# Fitting a minibinder along a strand of immunity protein 50

An exposed strand offers a binder backbone hydrogen bonds, but almost any sequence can supply the matching groups. Recognition has to come from side chains that fit the surrounding surface. On this target, immunity protein 50 of a polymorphic toxin system from Gammaproteobacteria, that surface mixes small hydrophobic patches with acids, amides, a histidine and a lysine. The problem is to cover the greasy parts without stranding polar groups away from water.

The target sequence: MKFDNRYIIEIGSLIIQSDDLTTEDWDSVSIIFDVGEGHVANSGFIYLGNDVEPCIAEIDDEPVAIDNKVIEFREHIESVSGHKFKQLLVQIERGSGKIKIDFEFDNHERWKITPSNINEIKGYLKPNFD

The starting minibinder, 78 residues long: MSIEEFIDFNEPVIFLFYFKDENGEWVLAKYIYIPFKSNNEEEKEELLKIVKYFYDKYLKEFGKVIIKGGDKELVVEI

Co-folded model of the target and the binder:
Amino acid sequence: MKFDNRYIIEIGSLIIQSDDLTTEDWDSVSIIFDVGEGHVANSGFIYLGNDVEPCIAEIDDEPVAIDNKVIEFREHIESVSGHKFKQLLVQIERGSGKIKIDFEFDNHERWKITPSNINEIKGYLKPNFD
Amino acid sequence: MSIEEFIDFNEPVIFLFYFKDENGEWVLAKYIYIPFKSNNEEEKEELLKIVKYFYDKYLKEFGKVIIKGGDKELVVEI
Repeated sequence: MKFDNRYIIEIGSLIIQSDDLTTEDWDSVSIIFDVGEGHVANSGFIYLGNDVEPCIAEIDDEPVAIDNKVIEFREHIESVSGHKFKQLLVQIERGSGKIKIDFEFDNHERWKITPSNINEIKGYLKPNFD
Repeated sequence: MSIEEFIDFNEPVIFLFYFKDENGEWVLAKYIYIPFKSNNEEEKEELLKIVKYFYDKYLKEFGKVIIKGGDKELVVEI
């Protein structure tokens, strides 16, 4: 599937500007967007060495800017593929500046983070850019 | 508790869900944005259903929520 890569660059740039990622040290990050009719949820993890902490992607002065860009991207993906993703996984490595994305179109539970699974899924979602 | 009495449904709604970590500290772990806002009573009822759905779905699992709508804020801990 071919799509406009400027969406990924912009989403990645906005995530890097979020409060959690500007106030804390990090090696890599995984942010999951759950997108449905009438809502966007975001959740994720910051990875630093062996340490993992939950995080959300929110910019202090523009708390919904990232979510709105994800909605725009979802519309773009629908326009070129005919399908709306239910989840978007965005992974960023700080040192290299690499960004990786994955779409989930069918299973809205694939990357869902909950208190009951958080200790397992945090390892599962750890970015691997090698 | 009546959440419609505390929330301004003329504005988008944001949920902040916290869970208590192993050290007993509340950690923000899920953020939900509902860009839909109501312009009449029918839309207000629809928005309230969406708000209650996420409230009921996640509050017991996480343990704490802050719900924001316009100038209003509701904090619930269990």

Nothing here rests on binding measurements, as every structure and effect is a prediction.

In the starting model, the binder's second strand pairs with the target, Y31 making backbone hydrogen bonds with target N42 and Y33 with target V40. The binder's first strand and first helix add side-chain contacts. Each step edits the running best and is compared with it. Target residues are always marked as such, and all others belong to the binder.

## The pairing strand

Step 1 combines I34F with K72R. I34, on the second strand, only grazes target G38 and H39, while K72, on the fourth, has no lasting contact with the target. Predicted binding is improved, and the pair becomes part of the running best. F34 rests against target H39, and R72 stays out of the interface. Elsewhere, K30 gains a salt bridge to target D34, Y31 a hydrogen bond to target D67, and F36 a contact with target G38. A flat ring against the histidine is the likelier source of the gain, though the two edits are not separated.

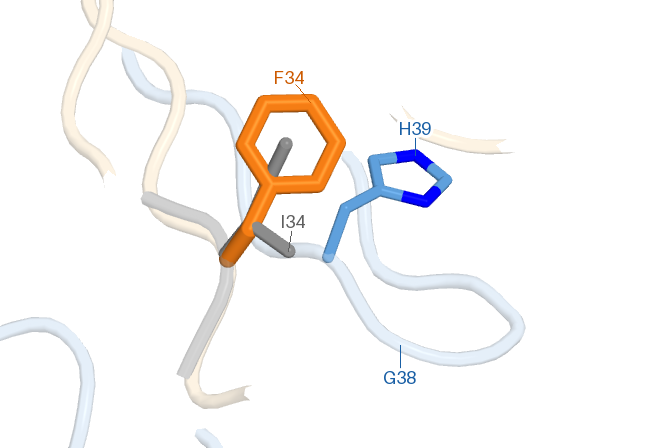
I34F beside target G38 and H39, with the old side chain in gray, the new one in orange and target residues in blue. Each close-up shows one of several predicted models, with close polar atoms joined by dashes; a bond that most other predictions lack is treated as absent in the text.

Step 2, K30L, replaces the lysine that now pairs with target D34. The calculation strongly disfavors it. L30 finds no stable partner, and the binder takes up a different pose. Leucine has neither a charge nor a side-chain hydrogen bond donor, so the lysine's amino group probably helps to position the strand.

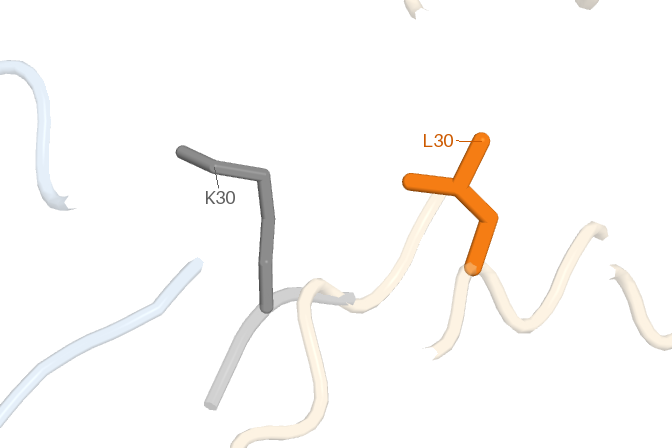
K30L, with the old binder laid onto the new pose and no target residue near enough to draw.

In step 3, Y33F removes the hydroxyl from a tyrosine that lies against target V64 and D67 and hydrogen bonds to target N68. The predicted effect is negative. F33 keeps the backbone pairing and both packing contacts but loses the bond to target N68, which suggests that this polar contact is worth having.

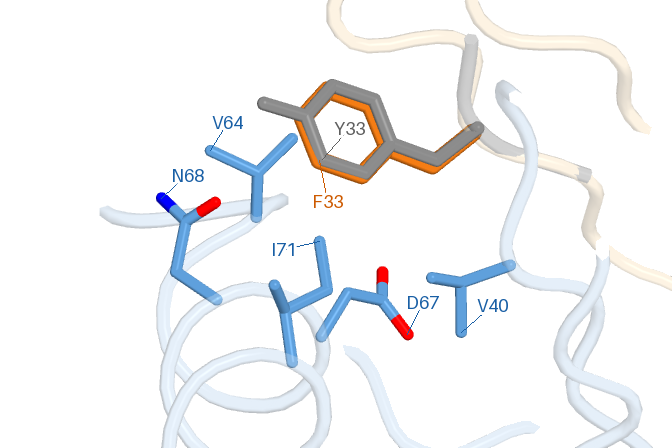
Y33F among target V40, V64, D67, N68 and I71.

Step 4 is V27A, on the same strand, where valine touches target P54. Predicted binding is reduced. Alanine makes no consistent contact, presumably because a lone methyl group cannot reach the proline's nonpolar ring.

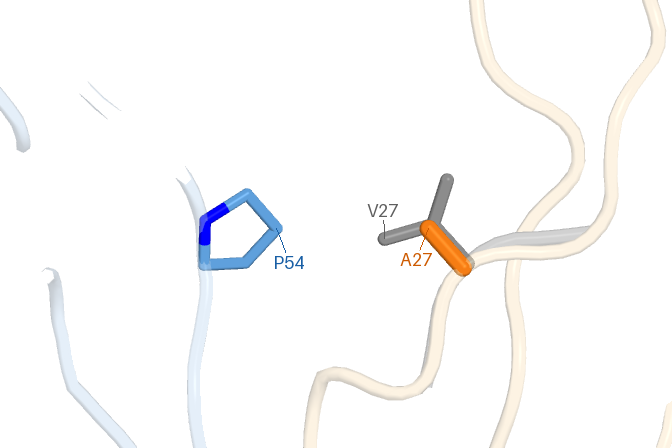
V27A next to target P54.

Step 5 makes two neighboring edits, A29Y and K30H. A29 lies just within reach of target S43, P54 and I56, and K30 holds the salt bridge to target D34. The pair is predicted to be severely damaging. The model cannot place the binder reliably, so no new contacts can be read from it. Crowding by tyrosine and loss of the lysine's reach and charge are both possible causes.

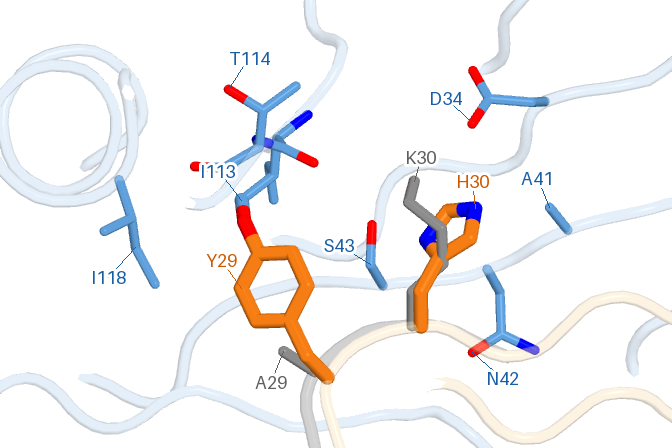
A29Y and K30H with target D34, A41, N42, S43, I113, T114 and I118.

Step 6 changes that lightly touching alanine alone, with A29E. Predicted binding is sharply reduced, and again no trustworthy pose emerges. A plausible reading is that a carboxylate would have to shed water beside target P54 and I56, whose side chains offer nothing polar in return. The design from step 1 remains the running best.

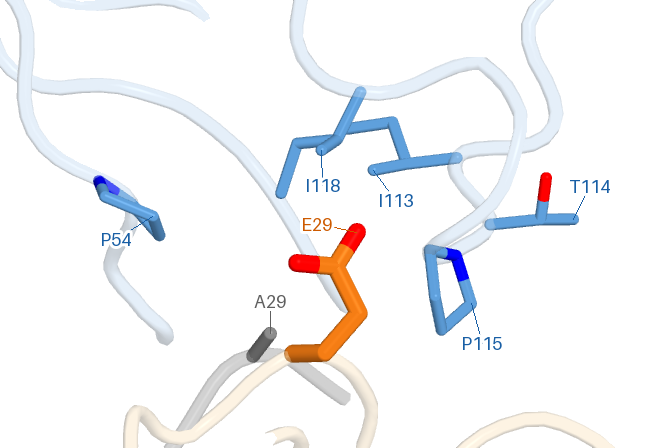
A29E laid onto the earlier design's pose, near target P54, I113, T114, P115 and I118.

## The helix and the strand beside it

Step 7, K57D, reverses a charge on the first helix, where K57 sits close to target K112. The calculation favors the edit, and it is carried forward. D57 forms no steady contact, so the benefit probably comes from relieving repulsion between the two lysines. The packing also adjusts, with I50 meeting target H39 as F36 leaves target G38.

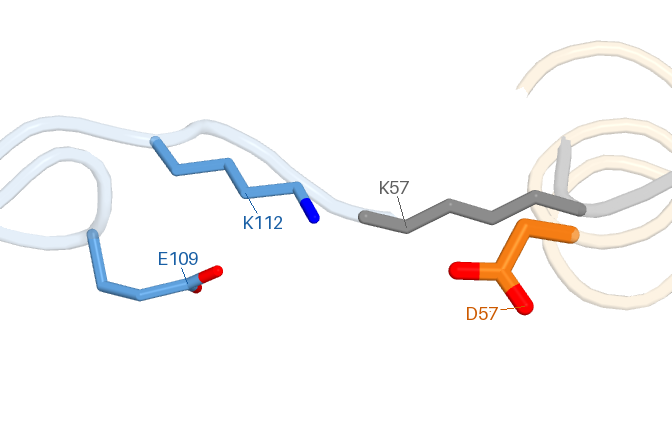
K57D with target E109 and K112.

Step 8 tries K30L in this new background, where the lysine donates a hydrogen bond to the backbone of target I113. The predicted effect is strongly negative. The pose shifts, and L30 merely brushes target A41, N42, S43 and I56. Y55 gains a contact with target H39 while I50 loses one, and Y33 stops packing against target N68. The lysine's modelled partner differs between steps 2 and 8, but in both it appears to do a polar job that leucine cannot.

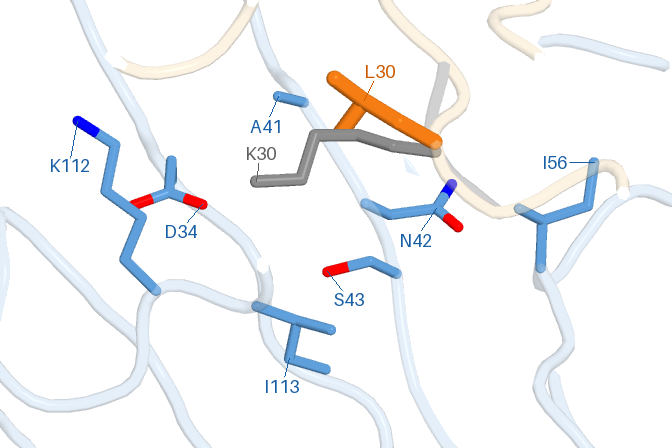
K30L among target D34, A41, N42, S43, I56, K112 and I113.

Step 9 applies F34I and R72K, undoing step 1 while keeping D57. F34 has been lying against target H39, with R72 clear of the target. Predicted binding is greatly reduced. I34 again only skims target G38 and H39, and K72 has no regular partner. This supports the case for a ring at position 34, although the two positions have once more changed together.

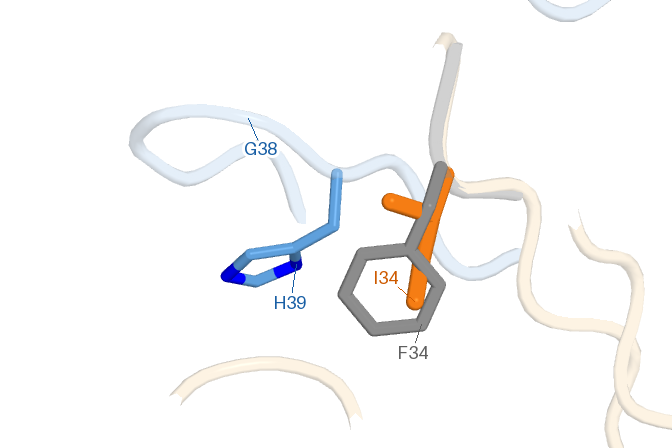
F34I beside target G38 and H39.

In step 10, F54H alters a helix residue that also contacts target H39. The edit is disfavored by the calculation. H54 still touches that histidine, as I32 now does, and F36 reaches target G38, but I50 loses its contact with target H39. The smaller, more polar ring probably makes a poorer packing surface than phenylalanine.

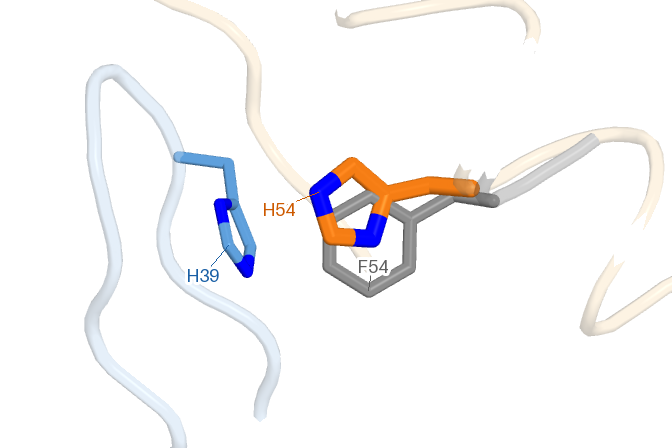
F54H against target H39.

Step 11 pairs I32V, at a strand residue resting on target A41, with F54Q, at the same helix position facing target H39. Together they are predicted to be highly damaging. Both new side chains keep their partners, and P35 and F36 reach target G38, but I50 parts from target H39 and Y58 from target K112. Each edit removes nonpolar surface, which may loosen the fit, though their shares of the loss are unknown.

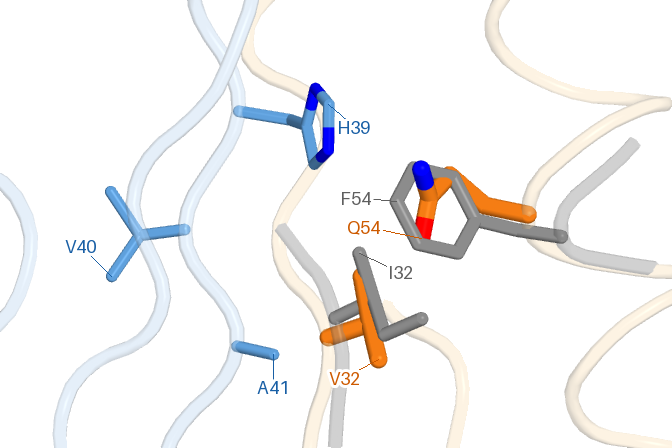
I32V and F54Q near target H39, V40 and A41.

## The flanks of the pairing strand

Step 12 brings V27M and Y33E. V27 contacts target P54, while Y33 lies across target V64, D67 and N68 and hydrogen bonds to the last of these. The predicted effect is large and negative. M27 still reaches the proline, and E33 keeps the backbone pairing, but its carboxylate sits near target D67 and the bond to target N68 is gone. I14 also loses target V64. Repulsion between the acids is the most evident problem, though methionine may contribute.

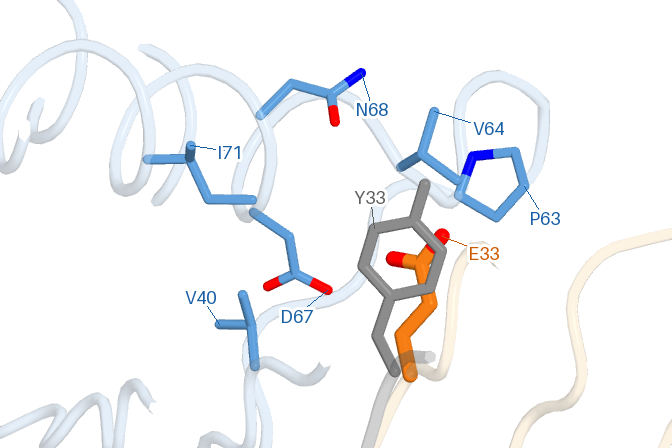
Y33E among target V40, P63, V64, D67, N68 and I71.

Step 13, F19W, enlarges a ring on the first strand that sits against target P115 and I118. The calculation disfavors it heavily. W19 retains target I118 but trades target P115 for target P54, and I50 loses target H39. The larger indole may be unable to sit where the phenyl ring does, disturbing the fit farther away.

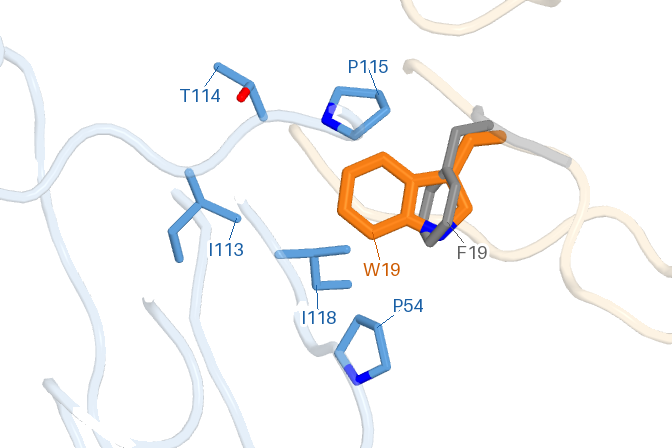
F19W with target P54, I113, T114, P115 and I118.

Step 14 is L28V, shortening a second-strand side chain that leans on target I56. Predicted binding is much reduced. V28 still touches that isoleucine, but F19 loses target P115 and I50 loses target H39, while P35 and F36 meet target G38. The binder may tilt to keep the shorter side chain in contact, although the contacts do not fully explain so large a loss.

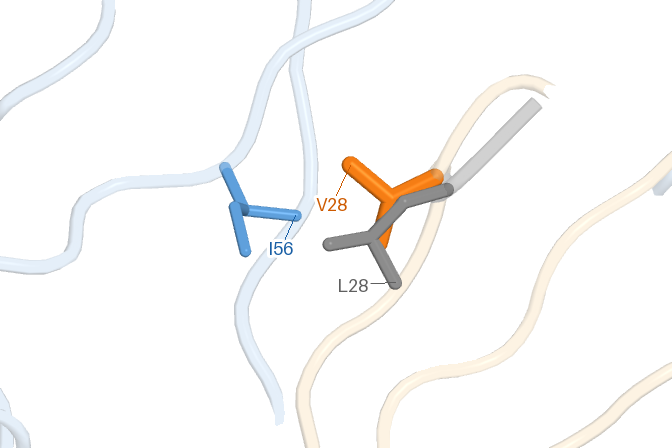
L28V against target I56.

Step 15 edits the helix with E46K and Y58S. E46 has no persistent target contact, and Y58 lies along target K112. The combination is predicted to be very damaging. Neither new residue engages the target, K30 loses its hydrogen bond to target I113, and I50 leaves target H39. Removing an aromatic surface from beside the target lysine is a likely cause, but the charge reversal could also matter. The running best is still the design from step 7.

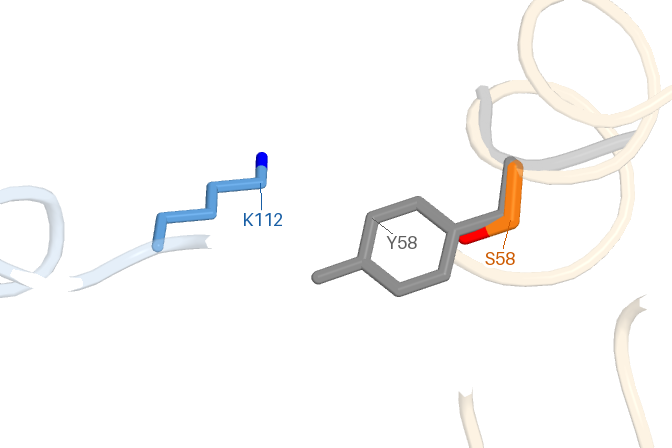
Y58S beside target K112.

## The hydrophobic patch around target P54 and I118

Step 16 introduces A29W and I32F. A29 makes only glancing contact with target S43, P54 and I56, and I32 sits on target A41. The calculation strongly disfavors the pair. W29 reaches target P54, I113 and I118, and F32 touches target H39 and A41. However, K30 loses its bond to target I113, Y31 its packing against target N42, and F19 its contact with target I118. One or both rings may be wedging the center of the strand out of place.

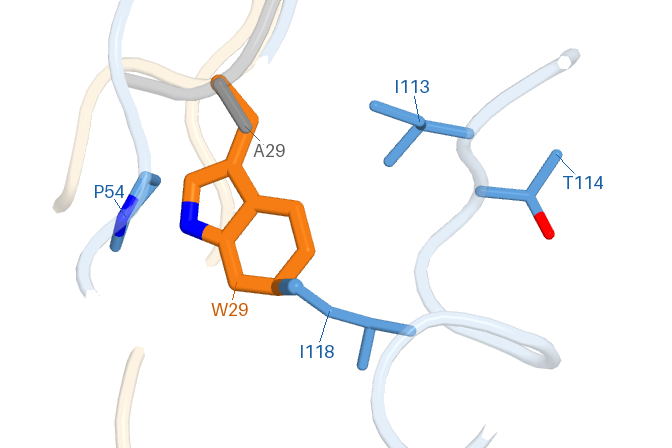
A29W among target P54, I113, T114 and I118.

Step 17 replaces the same loosely fitting alanine through the single edit A29I. This is predicted to be advantageous, and it joins the running best. I29 settles against target P54 and I118, while F19 gives up target I118 and I14 gives up target P63. A medium-sized hydrophobic side chain seems to fill space that alanine leaves open. That reading fits the loss with glutamate and is compatible with tyrosine and tryptophan being too bulky, though neither ring is tested alone.

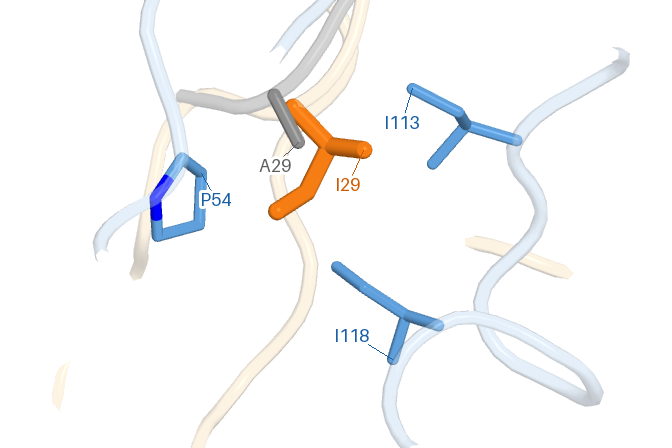
A29I with target P54, I113 and I118.

## The target's acidic loop and adjoining helix

In step 18, Y33L replaces the tyrosine that covers target V64, D67 and N68 and hydrogen bonds to that asparagine. Predicted binding is reduced. L33 keeps the backbone pairing and still touches target V64 and D67, but not target N68. F36 gains target G38, while I14, L47 and I50 each lose a contact. Phenylalanine, glutamate and leucine all miss the same hydrogen bond, suggesting that this position benefits from a hydroxyl held out on a ring.

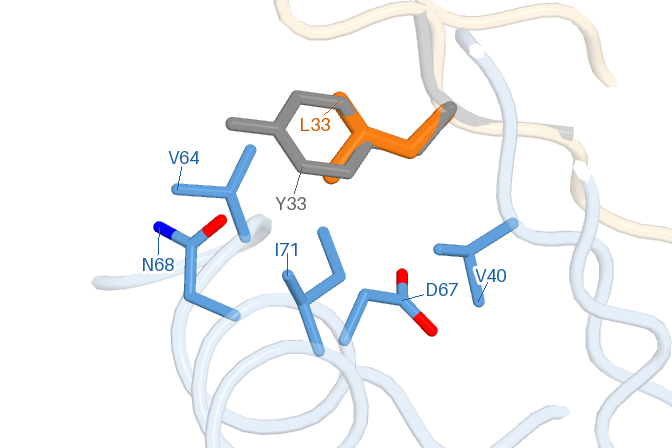
Y33L among target V40, V64, D67, N68 and I71.

Step 19 combines L16Y, on the first strand, with N39L, in a binder loop. Neither original residue is in regular contact with the target. The predicted effect is positive, and both edits are kept. Y16 packs against target E58 and hydrogen bonds to it, while L39 stays out of contact. I14 regains target P63, and Y31 adds a hydrogen bond to target N42 and packing against target D67. Tyrosine's reach and its ability to donate a bond to an acid offer the likeliest explanation, though an indirect effect of N39L cannot be excluded.

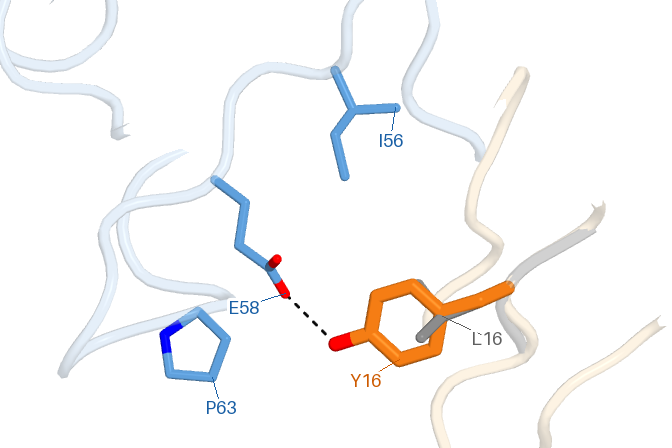
L16Y near target I56, E58 and P63.

## The whole interface

The design from step 19 is the best overall. It carries L16Y, A29I, I34F, N39L, K57D and K72R, its predicted binding is greatly improved over the start, and its interface is modelled with confidence.

Its sequence: MSIEEFIDFNEPVIFYFYFKDENGEWVLIKYIYFPFKSLNEEEKEELLKIVKYFYDDYLKEFGKVIIKGGDRELVVEI

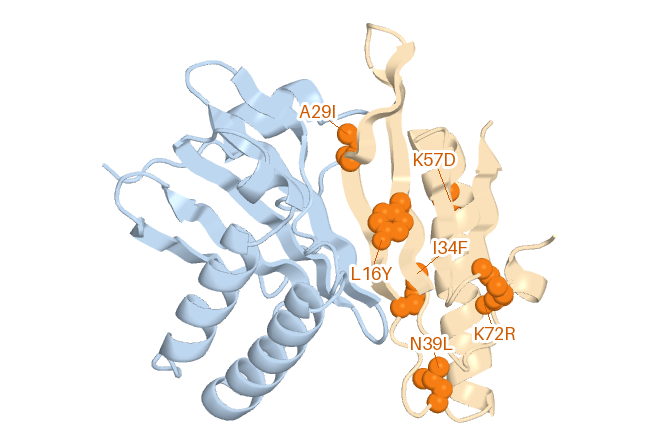
The final complex, with the target in pale blue, the binder in pale orange and side chains that differ from the start as orange spheres.

The predictions favor a strand paired with target V40 and N42, with long polar side chains at its center. K30 reaches the backbone of target I113, and Y33 bonds to target N68. Y31 is well connected to target N42, P63 and D67, although no edit tests it. On the neighboring strand, tyrosine at position 16 appears to suit target E58.

Around that center, the calculation prefers hydrophobic side chains of particular sizes: valine over alanine at 27, leucine over valine at 28, isoleucine at 29, and phenylalanine over tryptophan at 19. Together they cover target P54, I56, P115 and I118. The favored designs also keep I32 on target A41, F34 and F54 against target H39, and Y58 along target K112, with aspartate replacing lysine at 57.

The predictions argue against a positive charge near target K112, an acid at position 29 and probably at 33, leucine in place of K30, and polar replacements for F54. They also advise caution with large rings in the middle of the strand, where added contacts can come at the cost of an existing hydrogen bond.